Target, a UVR domain-containing protein from Eubacteriales: MRAKEKEDIRKRISAINTARIASFSAGGLPVKNMDEEKGFAVGQIRVLHREMKEAIKKEDYEGAALIRNTIQVWAKKLGEN

Starting nanobody: QVQLVESGGGLVQPGGSLRLSCAASGFGFTVLYMGWYRQAPGKQRELVARFYSNGNTDYADSVKGRFTISGDNAKNTVYLQMNSLKPEDTAVYYCNALIIDDSNGGAIYLYWGQGTQVTVSS

Predicted complex (target, then binder):
């Protein structure tokens, strides 16, 4: 990914992070203080999760499995320091 | 509300085995991954293993071939089988879980367990 593409993604992620609903509930910590790639990953996971649930409702289990694989890629980004 | 319940730590001789378990309890959420970190005295916390909801796994290089993570997505439970234990595996082991909350617009949270001590000593 070229530096200009990273810069553009970074600006979009910053906007997503500002609007992200994050709360401290009992026992849980919100995913905060992330670099831009982690913030982008949060946005991607939220969209993909919604799409996966829709695919399951339509009994498109093959599509749901493909979406779940994509979610894993982004979830790994959140797990990296 | 999500709670992590972990078990399985203890004292074991070098070369021995232990199995850790961790279950995420509650409702209205989807687990994206569960995993184990460890922290020895005076060291930074490090990833040991992670189990993703699609079945993929990650391992630290120091445990590959000796530790196996597995999971049961229906029970939101992860297991860490630790074989060929060495004194350098001595640490507090923490379960964690990355979840997405189905009930509040998909907020993403990281939960940690309280930790369980693993001691490998003669």
């Amino acid at each position: 990914m070229r530096a200009k593409e990273k810069e553009d993604i970074r600006k979009r992620i910053s906007a997503i992070n500002t609007a992200r609903i994050a709360s401290f509930s009992a026992g849980g910590l919100p995913v905060k203080n992330m670099d831009e790639e982690k913030g982008f990953a949060v946005g991607q996971i939220r969209v993909l999760h919604r799409e996966m649930k829709e695919a399951i409702k339509k009994e498109d289990y093959e599509g749901a499995a493909l979406i779940r694989n994509t979610i894993q890629v982004w979830a790994k980004k959140l797990g990296e320091n | 509300q999500v709670q992590l319940v972990e078990s399985g730590g203890g004292l074991v001789q070098p070369g021995g085995s232990l199995r850790l378990s961790c279950a995420a309890s509650g409702f209205g959420f989807t687990v994206l991954y569960m995993g184990w970190y460890r922290q020895a005295p005076g060291k930074q916390r490090e990833l040991v293993a992670r189990f993703y909801s699609n079945g993929n796994t990650d391992y630290a290089d120091s445990v590959k071939g000796r530790f196996t993570i597995s999971g049961d997505n229906a029970k939101n439970t992860v297991y860490l089988q630790m074989n060929s234990l060495k004194p350098e595996d001595t640490a507090v082991y923490y379960c964690n879980a990355l979840i997405i909350d189905d009930s509040n617009g998909g907020a993403i949270y990281l939960y940690w367990g309280q930790g369980t001590q693993v001691t490998v000593s003669s």

The site spans two helical stretches of the target, V42 to K53 and R68 to L78, plus the tail from G79 to N81. It mixes hydrophobic residues such as V42, I45 and L78 with basic ones such as R46, R68 and K76. The starting nanobody's CDR3 also reaches the target segment from S23 to V31.

Nanobody numbering is sequential, not Kabat or IMGT. All changes are to the nanobody, and each design is compared with the baseline, the best design up to that point. Structures and effects alike come from computational prediction, with nothing measured.

T30D+I108A+Y109W is predicted to be strongly deleterious. The design has no reliable docked pose. In the baseline, T30 rests on target H49, I108 sits among target V31, V42, I45 and L78, and Y109 hydrogen bonds to target S23. Alanine would leave that hydrophobic patch underfilled, though any of the three changes could contribute.

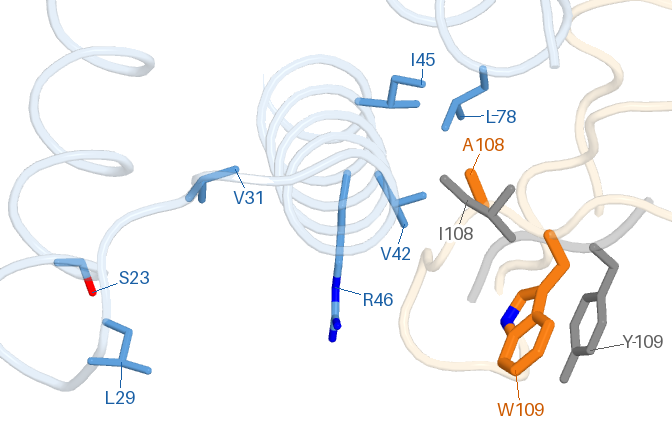
Y109W and I108A near target S23, V31, V42, I45 and L78, with old side chains gray, new ones orange and target residues blue. Only one of the repeated predictions is pictured each time, with dashes for its possible hydrogen bonds; a bond that most other predictions lack is treated as absent in the text.

R50L+I100T is expected to reduce affinity sharply, and its binding mode is also uncertain. Leucine cannot replace the hydrogen bond from the nanobody's R50 to the target's G79 backbone. Threonine offers less nonpolar surface than I100, which packs against target R46 and H49. Either loss might be responsible.

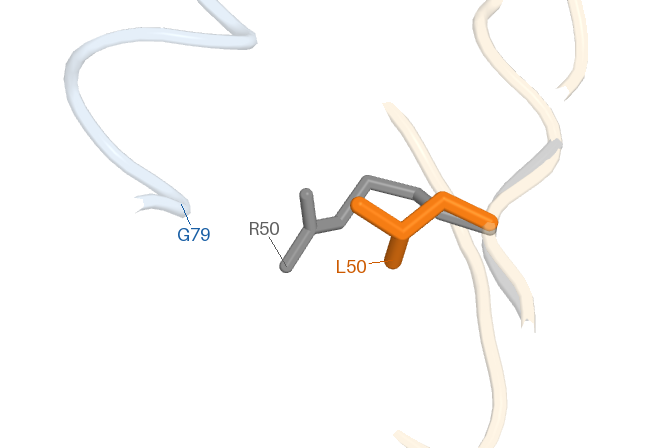
R50L beside target G79, with the variant laid onto the earlier pose.

On its own, I108T is predicted to be strongly deleterious, leaving no dependable pose. Threonine keeps isoleucine's branching but is smaller and brings a hydroxyl to the target's V31, V42, I45 and L78. The patch seems to need a substantial nonpolar side chain, which could also account for the design containing I108A.

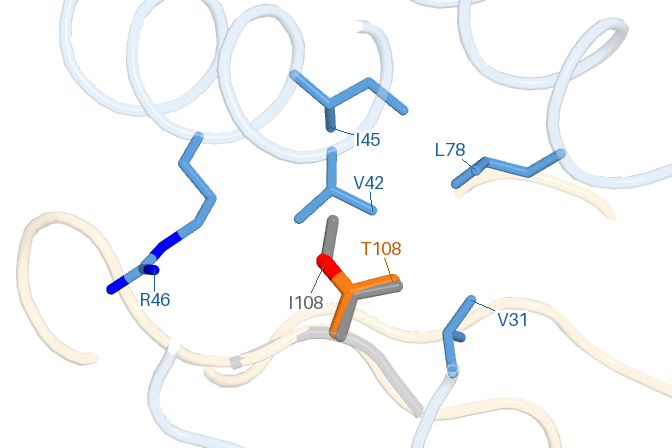
I108T among target V31, V42, I45, R46 and L78.

N56Q+G105D is expected to reduce affinity. N56 hydrogen bonds to and packs against target Q72, whereas the longer glutamine finds no lasting partner. D105 keeps the backbone hydrogen bond to target R46, but nearby D102 loses its bond to target H49. The cost could come from either change.

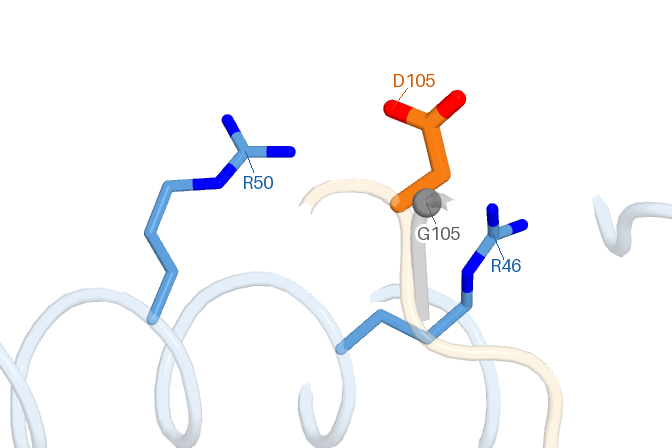
G105D near target R46 and R50.

Y33W+G106L is predicted to be beneficial and becomes the baseline. W33 keeps tyrosine's packing on target A75 and G79 and adds a hydrogen bond to the A75 backbone, a natural role for an indole NH. L106 keeps glycine's backbone bond to target R46 and adds packing against target R46 and R50, whose long aliphatic stems suit leucine.

The pose shifts too, and the nanobody's Y37 and R50 move their hydrogen bonds from the target's G79 backbone to that of E80. Both changes add contacts, so neither gets sole credit.

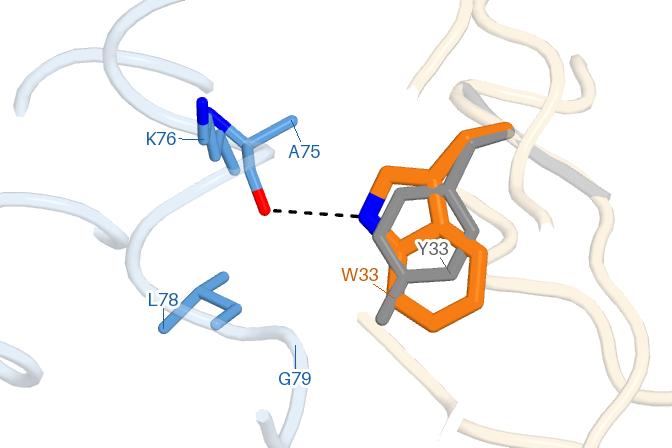
Y33W against target A75, K76, L78 and G79, with the old binder laid onto the new pose.

With L110D+Y111Q, affinity is expected to fall. Position 110 loses its backbone pairing with target L29, and position 111 stops packing on target G27 and G28. The pose moves, and the nanobody's Y37 and R50 lose their bonds to target E80, so the cost may partly arise away from the changed residues.

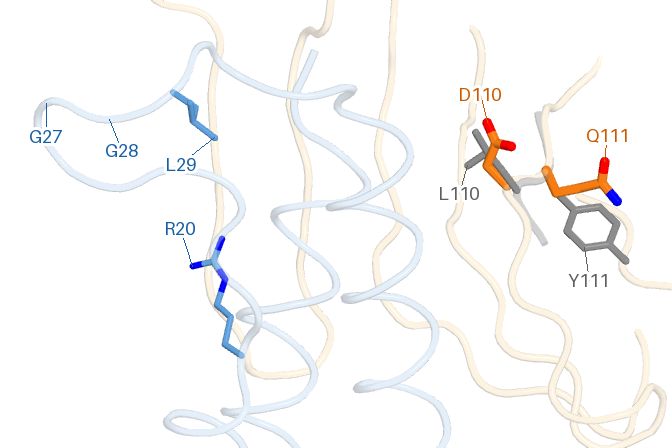
L110D and Y111Q near target R20, G27, G28 and L29.

S53N is expected to enhance affinity and is carried forward. Serine only grazes target R68, while asparagine packs against it and hydrogen bonds to target Q72, with some shift in pose. The longer side chain probably bridges a gap that serine cannot, and its amide is a good partner for glutamine.

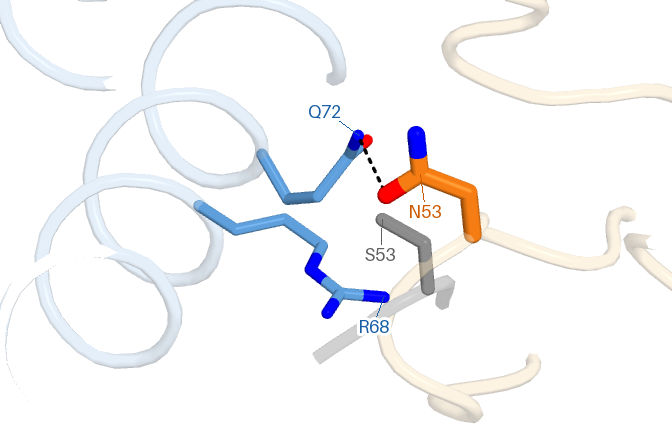
S53N beside target R68 and Q72.

The prediction for N54D+I100V+L110Y is deleterious. D54 still packs on target Q72 but loses asparagine's packing on R68 and hydrogen bond to N69. V100 keeps target H49 but no longer reaches R46. Y110 gains packing on target V31 and L78 and a bond to the L78 backbone. Those additions apparently do not make up for the losses.

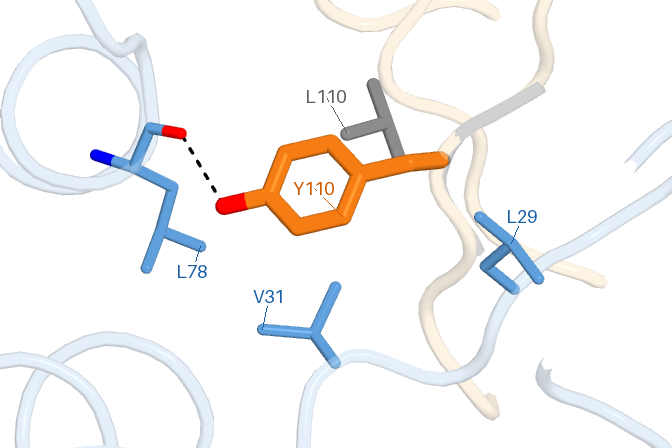
L110Y near target L29, V31 and L78, with the old binder laid onto the new pose.

D101G+D102N+G105S is expected to reduce affinity greatly. The nanobody docks differently: position 102 loses its hydrogen bonds to target H49 and K53, and position 105 leaves target R46 to brush W74. D101 has no stable target contact to lose. Removing two negative charges near a basic helix could matter, as could reshaping CDR3 by moving a glycine.

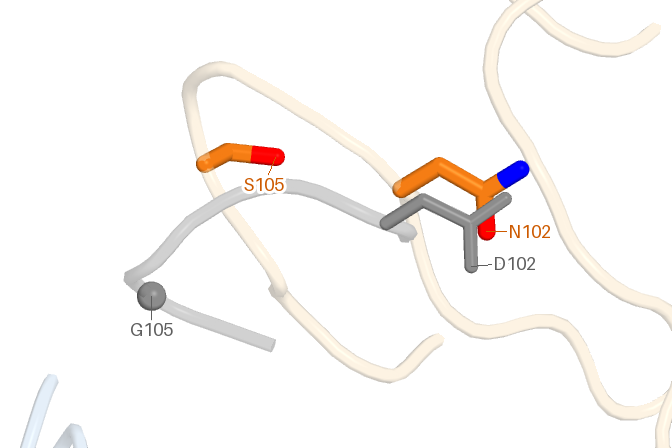
D102N and G105S, with the old binder laid onto the new pose and no target residue close enough to draw.

G105D+Y109E+L110T is predicted to be beneficial, making it the new baseline. The pose shifts, and D105 only skims target R46 where glycine made a backbone hydrogen bond. E109 gives up packing on target L29 and P30, and T110 trades backbone pairing with L29 for a faint touch on L78.

These contacts do not explain the gain. Added negative charge may suit the basic site, but that is a guess, and G105D also appears in the earlier deleterious pair with N56Q.

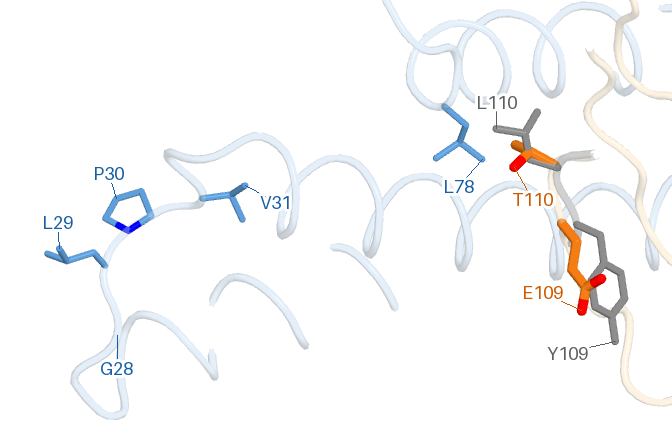
Y109E and L110T near target G28, L29, P30, V31 and L78.

N53D is expected to reduce affinity. Aspartate still packs on target R68 and hydrogen bonds to Q72, and the nanobody's D102 even gains a salt bridge to target K53, so the contacts give no clear reason. One possibility is that a carboxylate pays more than an amide to shed water here, despite the neighboring arginine.

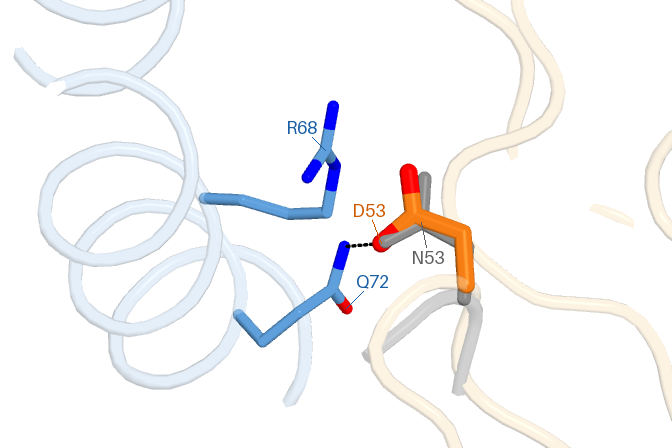
N53D beside target R68 and Q72.

W33Y+N53S, which restores two starting residues, is predicted to be deleterious. Y33 packs on target A75 and G79 without the bond to the A75 backbone, and S53 loses the bond to target Q72. The nanobody's N56 regains its hold on Q72, but L32 loses contact with target Q72 and A75. This agrees with the earlier gains, though it does not isolate position 33.

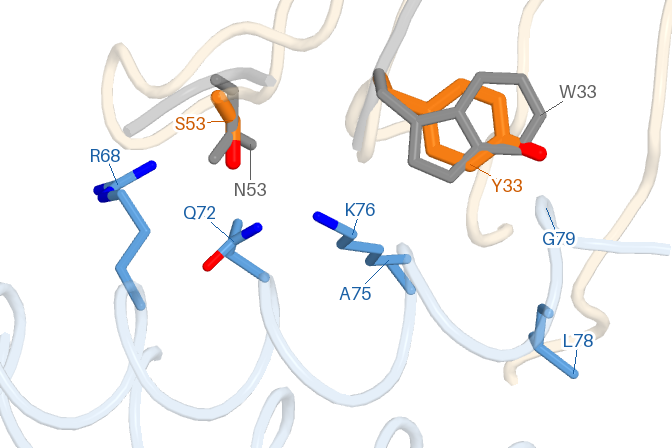
W33Y and N53S along target R68, Q72, A75, K76 and G79.

A large drop in affinity is expected for L98F+I108R, which yields no trustworthy pose. In the baseline, L98 packs on target A75 and L78, and I108 on target V42 and I45. Phenylalanine may crowd the first spot, while arginine brings a charge to the second. The latter fits the apparent need for a nonpolar residue at 108, but the two effects cannot be separated.

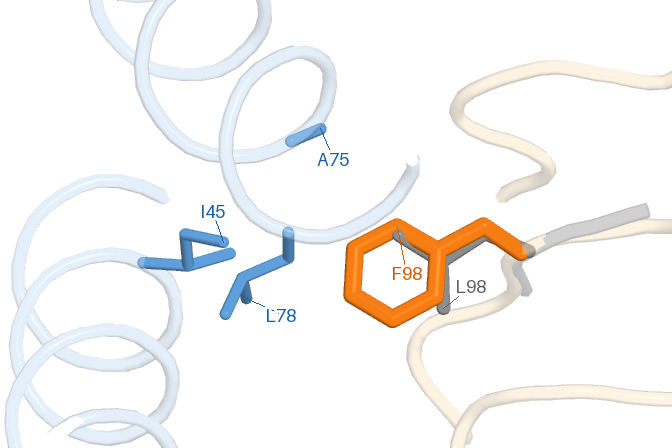
L98F near target I45, A75 and L78.

R50Y is predicted to be deleterious. The nanobody's arginine hydrogen bonds to the target's E80 backbone, whereas tyrosine makes only marginal contact with E80 in a shifted pose. A long, flexible, positively charged donor probably suits this acidic tail better than a rigid ring, consistent with the earlier design containing R50L.

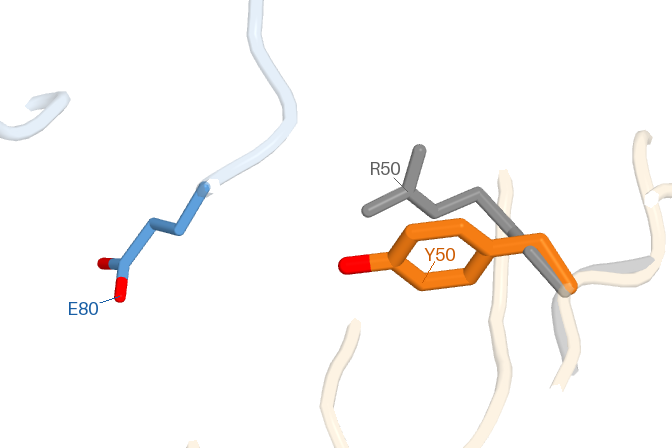
R50Y beside target E80, with the old binder laid onto the new pose.

Y52F+N54F+I100V is expected to reduce affinity substantially. F52 retains packing on target Q72 and K76, and V100 on target H49. F54 packs against target R68 and N69 but cannot hydrogen bond to N69. The nanobody's L32 and R50 also lose their bonds to target Q72 and E80. Position 54 is the likeliest source, although it is not changed alone.

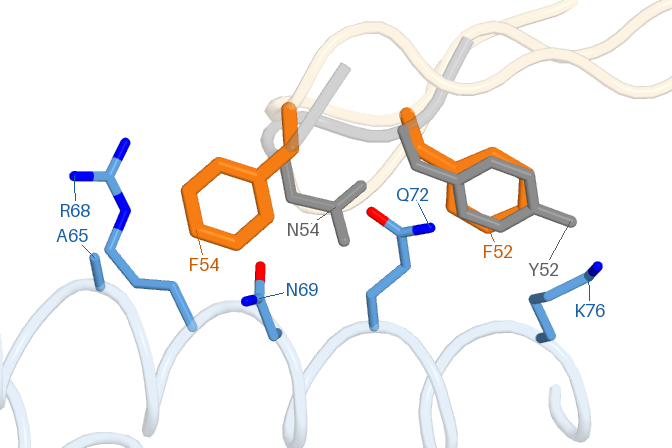
N54F and Y52F near target A65, R68, N69, Q72 and K76.

The single change N54G is predicted to be strongly deleterious. Glycine makes a backbone hydrogen bond to target Q72 but loses the packing on R68 and Q72 and the bond to N69. The nanobody's L32 and N53 lose their own bonds to Q72 as well. Since the designs with aspartate and phenylalanine also lose the N69 bond, the asparagine amide appears to anchor this part of CDR2.

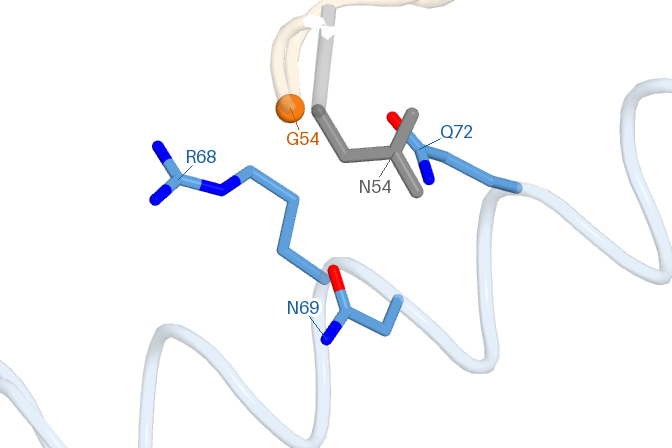
N54G beside target R68, N69 and Q72.

D105R+T110S is predicted to be neutral, and the baseline stays. Arginine, like aspartate, hardly meets target R46, and serine loses threonine's faint contact with target L78. The nanobody's D102 gains a salt bridge to target K53. Tolerating a charge reversal suggests that position 105 is peripheral in this pose, and argues against its negative charge driving the earlier gain.

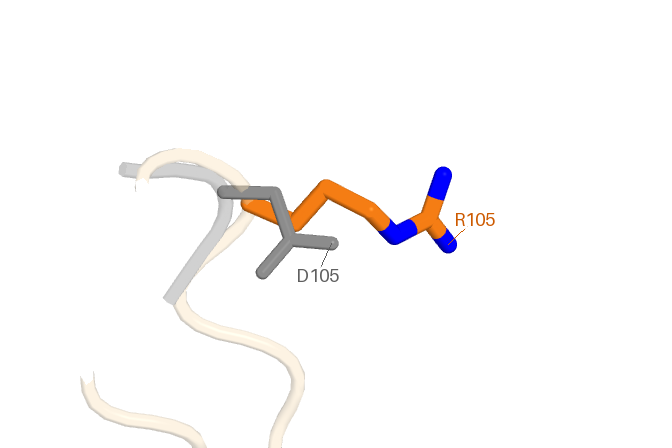
D105R, with no target residue close enough to draw.

For L32F, the expected result is reduced affinity. Phenylalanine keeps the backbone bond to target Q72 and swaps leucine's packing on A75 for packing on I45, H49 and I71. The broader contact does not explain the loss, though the ring may fit awkwardly between the helices.

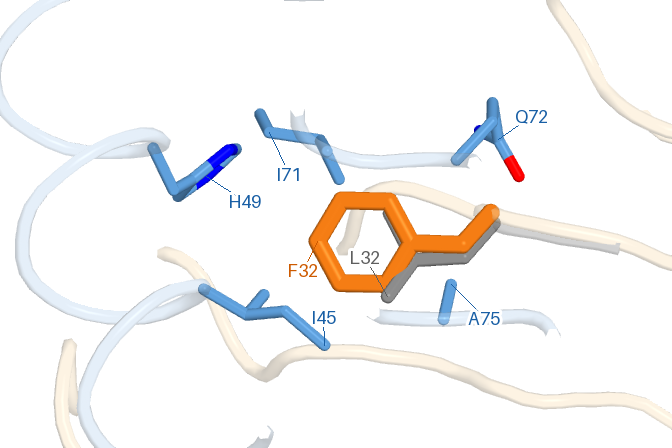
L32F among target I45, H49, I71, Q72 and A75.

W33T is predicted to be strongly deleterious. Threonine only brushes target Q72 and A75, losing tryptophan's packing on A75 and G79 and its bond to the A75 backbone. The nanobody's Y37 also lets go of target E80, and new salt bridges from D102 and D105 to target K53 and R46 do not compensate. A large ring at 33 seems to seat the nanobody against the end of this helix.

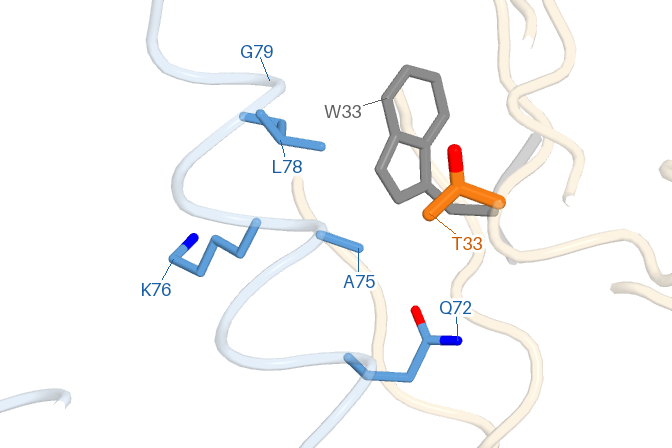
W33T near target Q72, A75, K76 and G79.

The best design overall carries Y33W+S53N+G105D+G106L+Y109E+L110T. It is expected to enhance affinity greatly over the starting nanobody, and its interface is predicted with confidence.

Final nanobody: QVQLVESGGGLVQPGGSLRLSCAASGFGFTVLWMGWYRQAPGKQRELVARFYNNGNTDYADSVKGRFTISGDNAKNTVYLQMNSLKPEDTAVYYCNALIIDDSNDLAIETYWGQGTQVTVSS

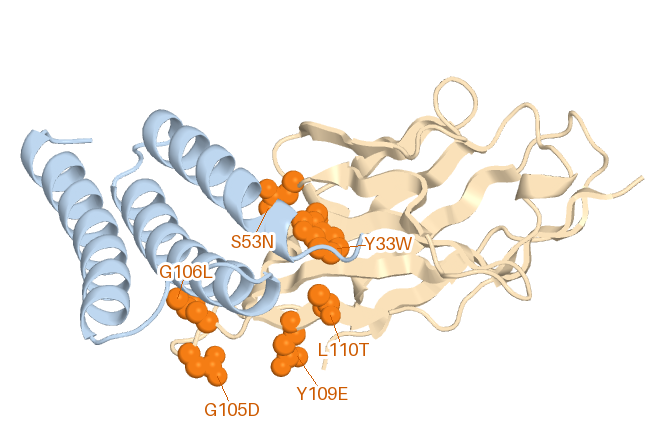
The final complex, with the target pale blue, the nanobody pale orange and side chains that differ from the start as orange spheres.

For this target, the predictions favor a nonpolar side chain such as I108 on target V42 and I45, a large aromatic such as W33 on target A75 and G79, and neutral amides at 53 and 54 facing target R68, N69 and Q72. They also favor arginine at 50, hydrogen bonding to the target's E80 backbone, and leucine over phenylalanine at 32. L106 against target R46 and R50 has support only in combination with W33. Y52, D58, L98, I100 and D102 add contacts whose individual worth is untested, while 105 and 110 look tolerant in the final pose.

The predictions disfavor small or polar residues at 108, a small residue at 33, aspartate at 53 and loss of the amide at 54. Extra salt bridges or broader packing do not reliably improve a design, especially when those anchors are disturbed.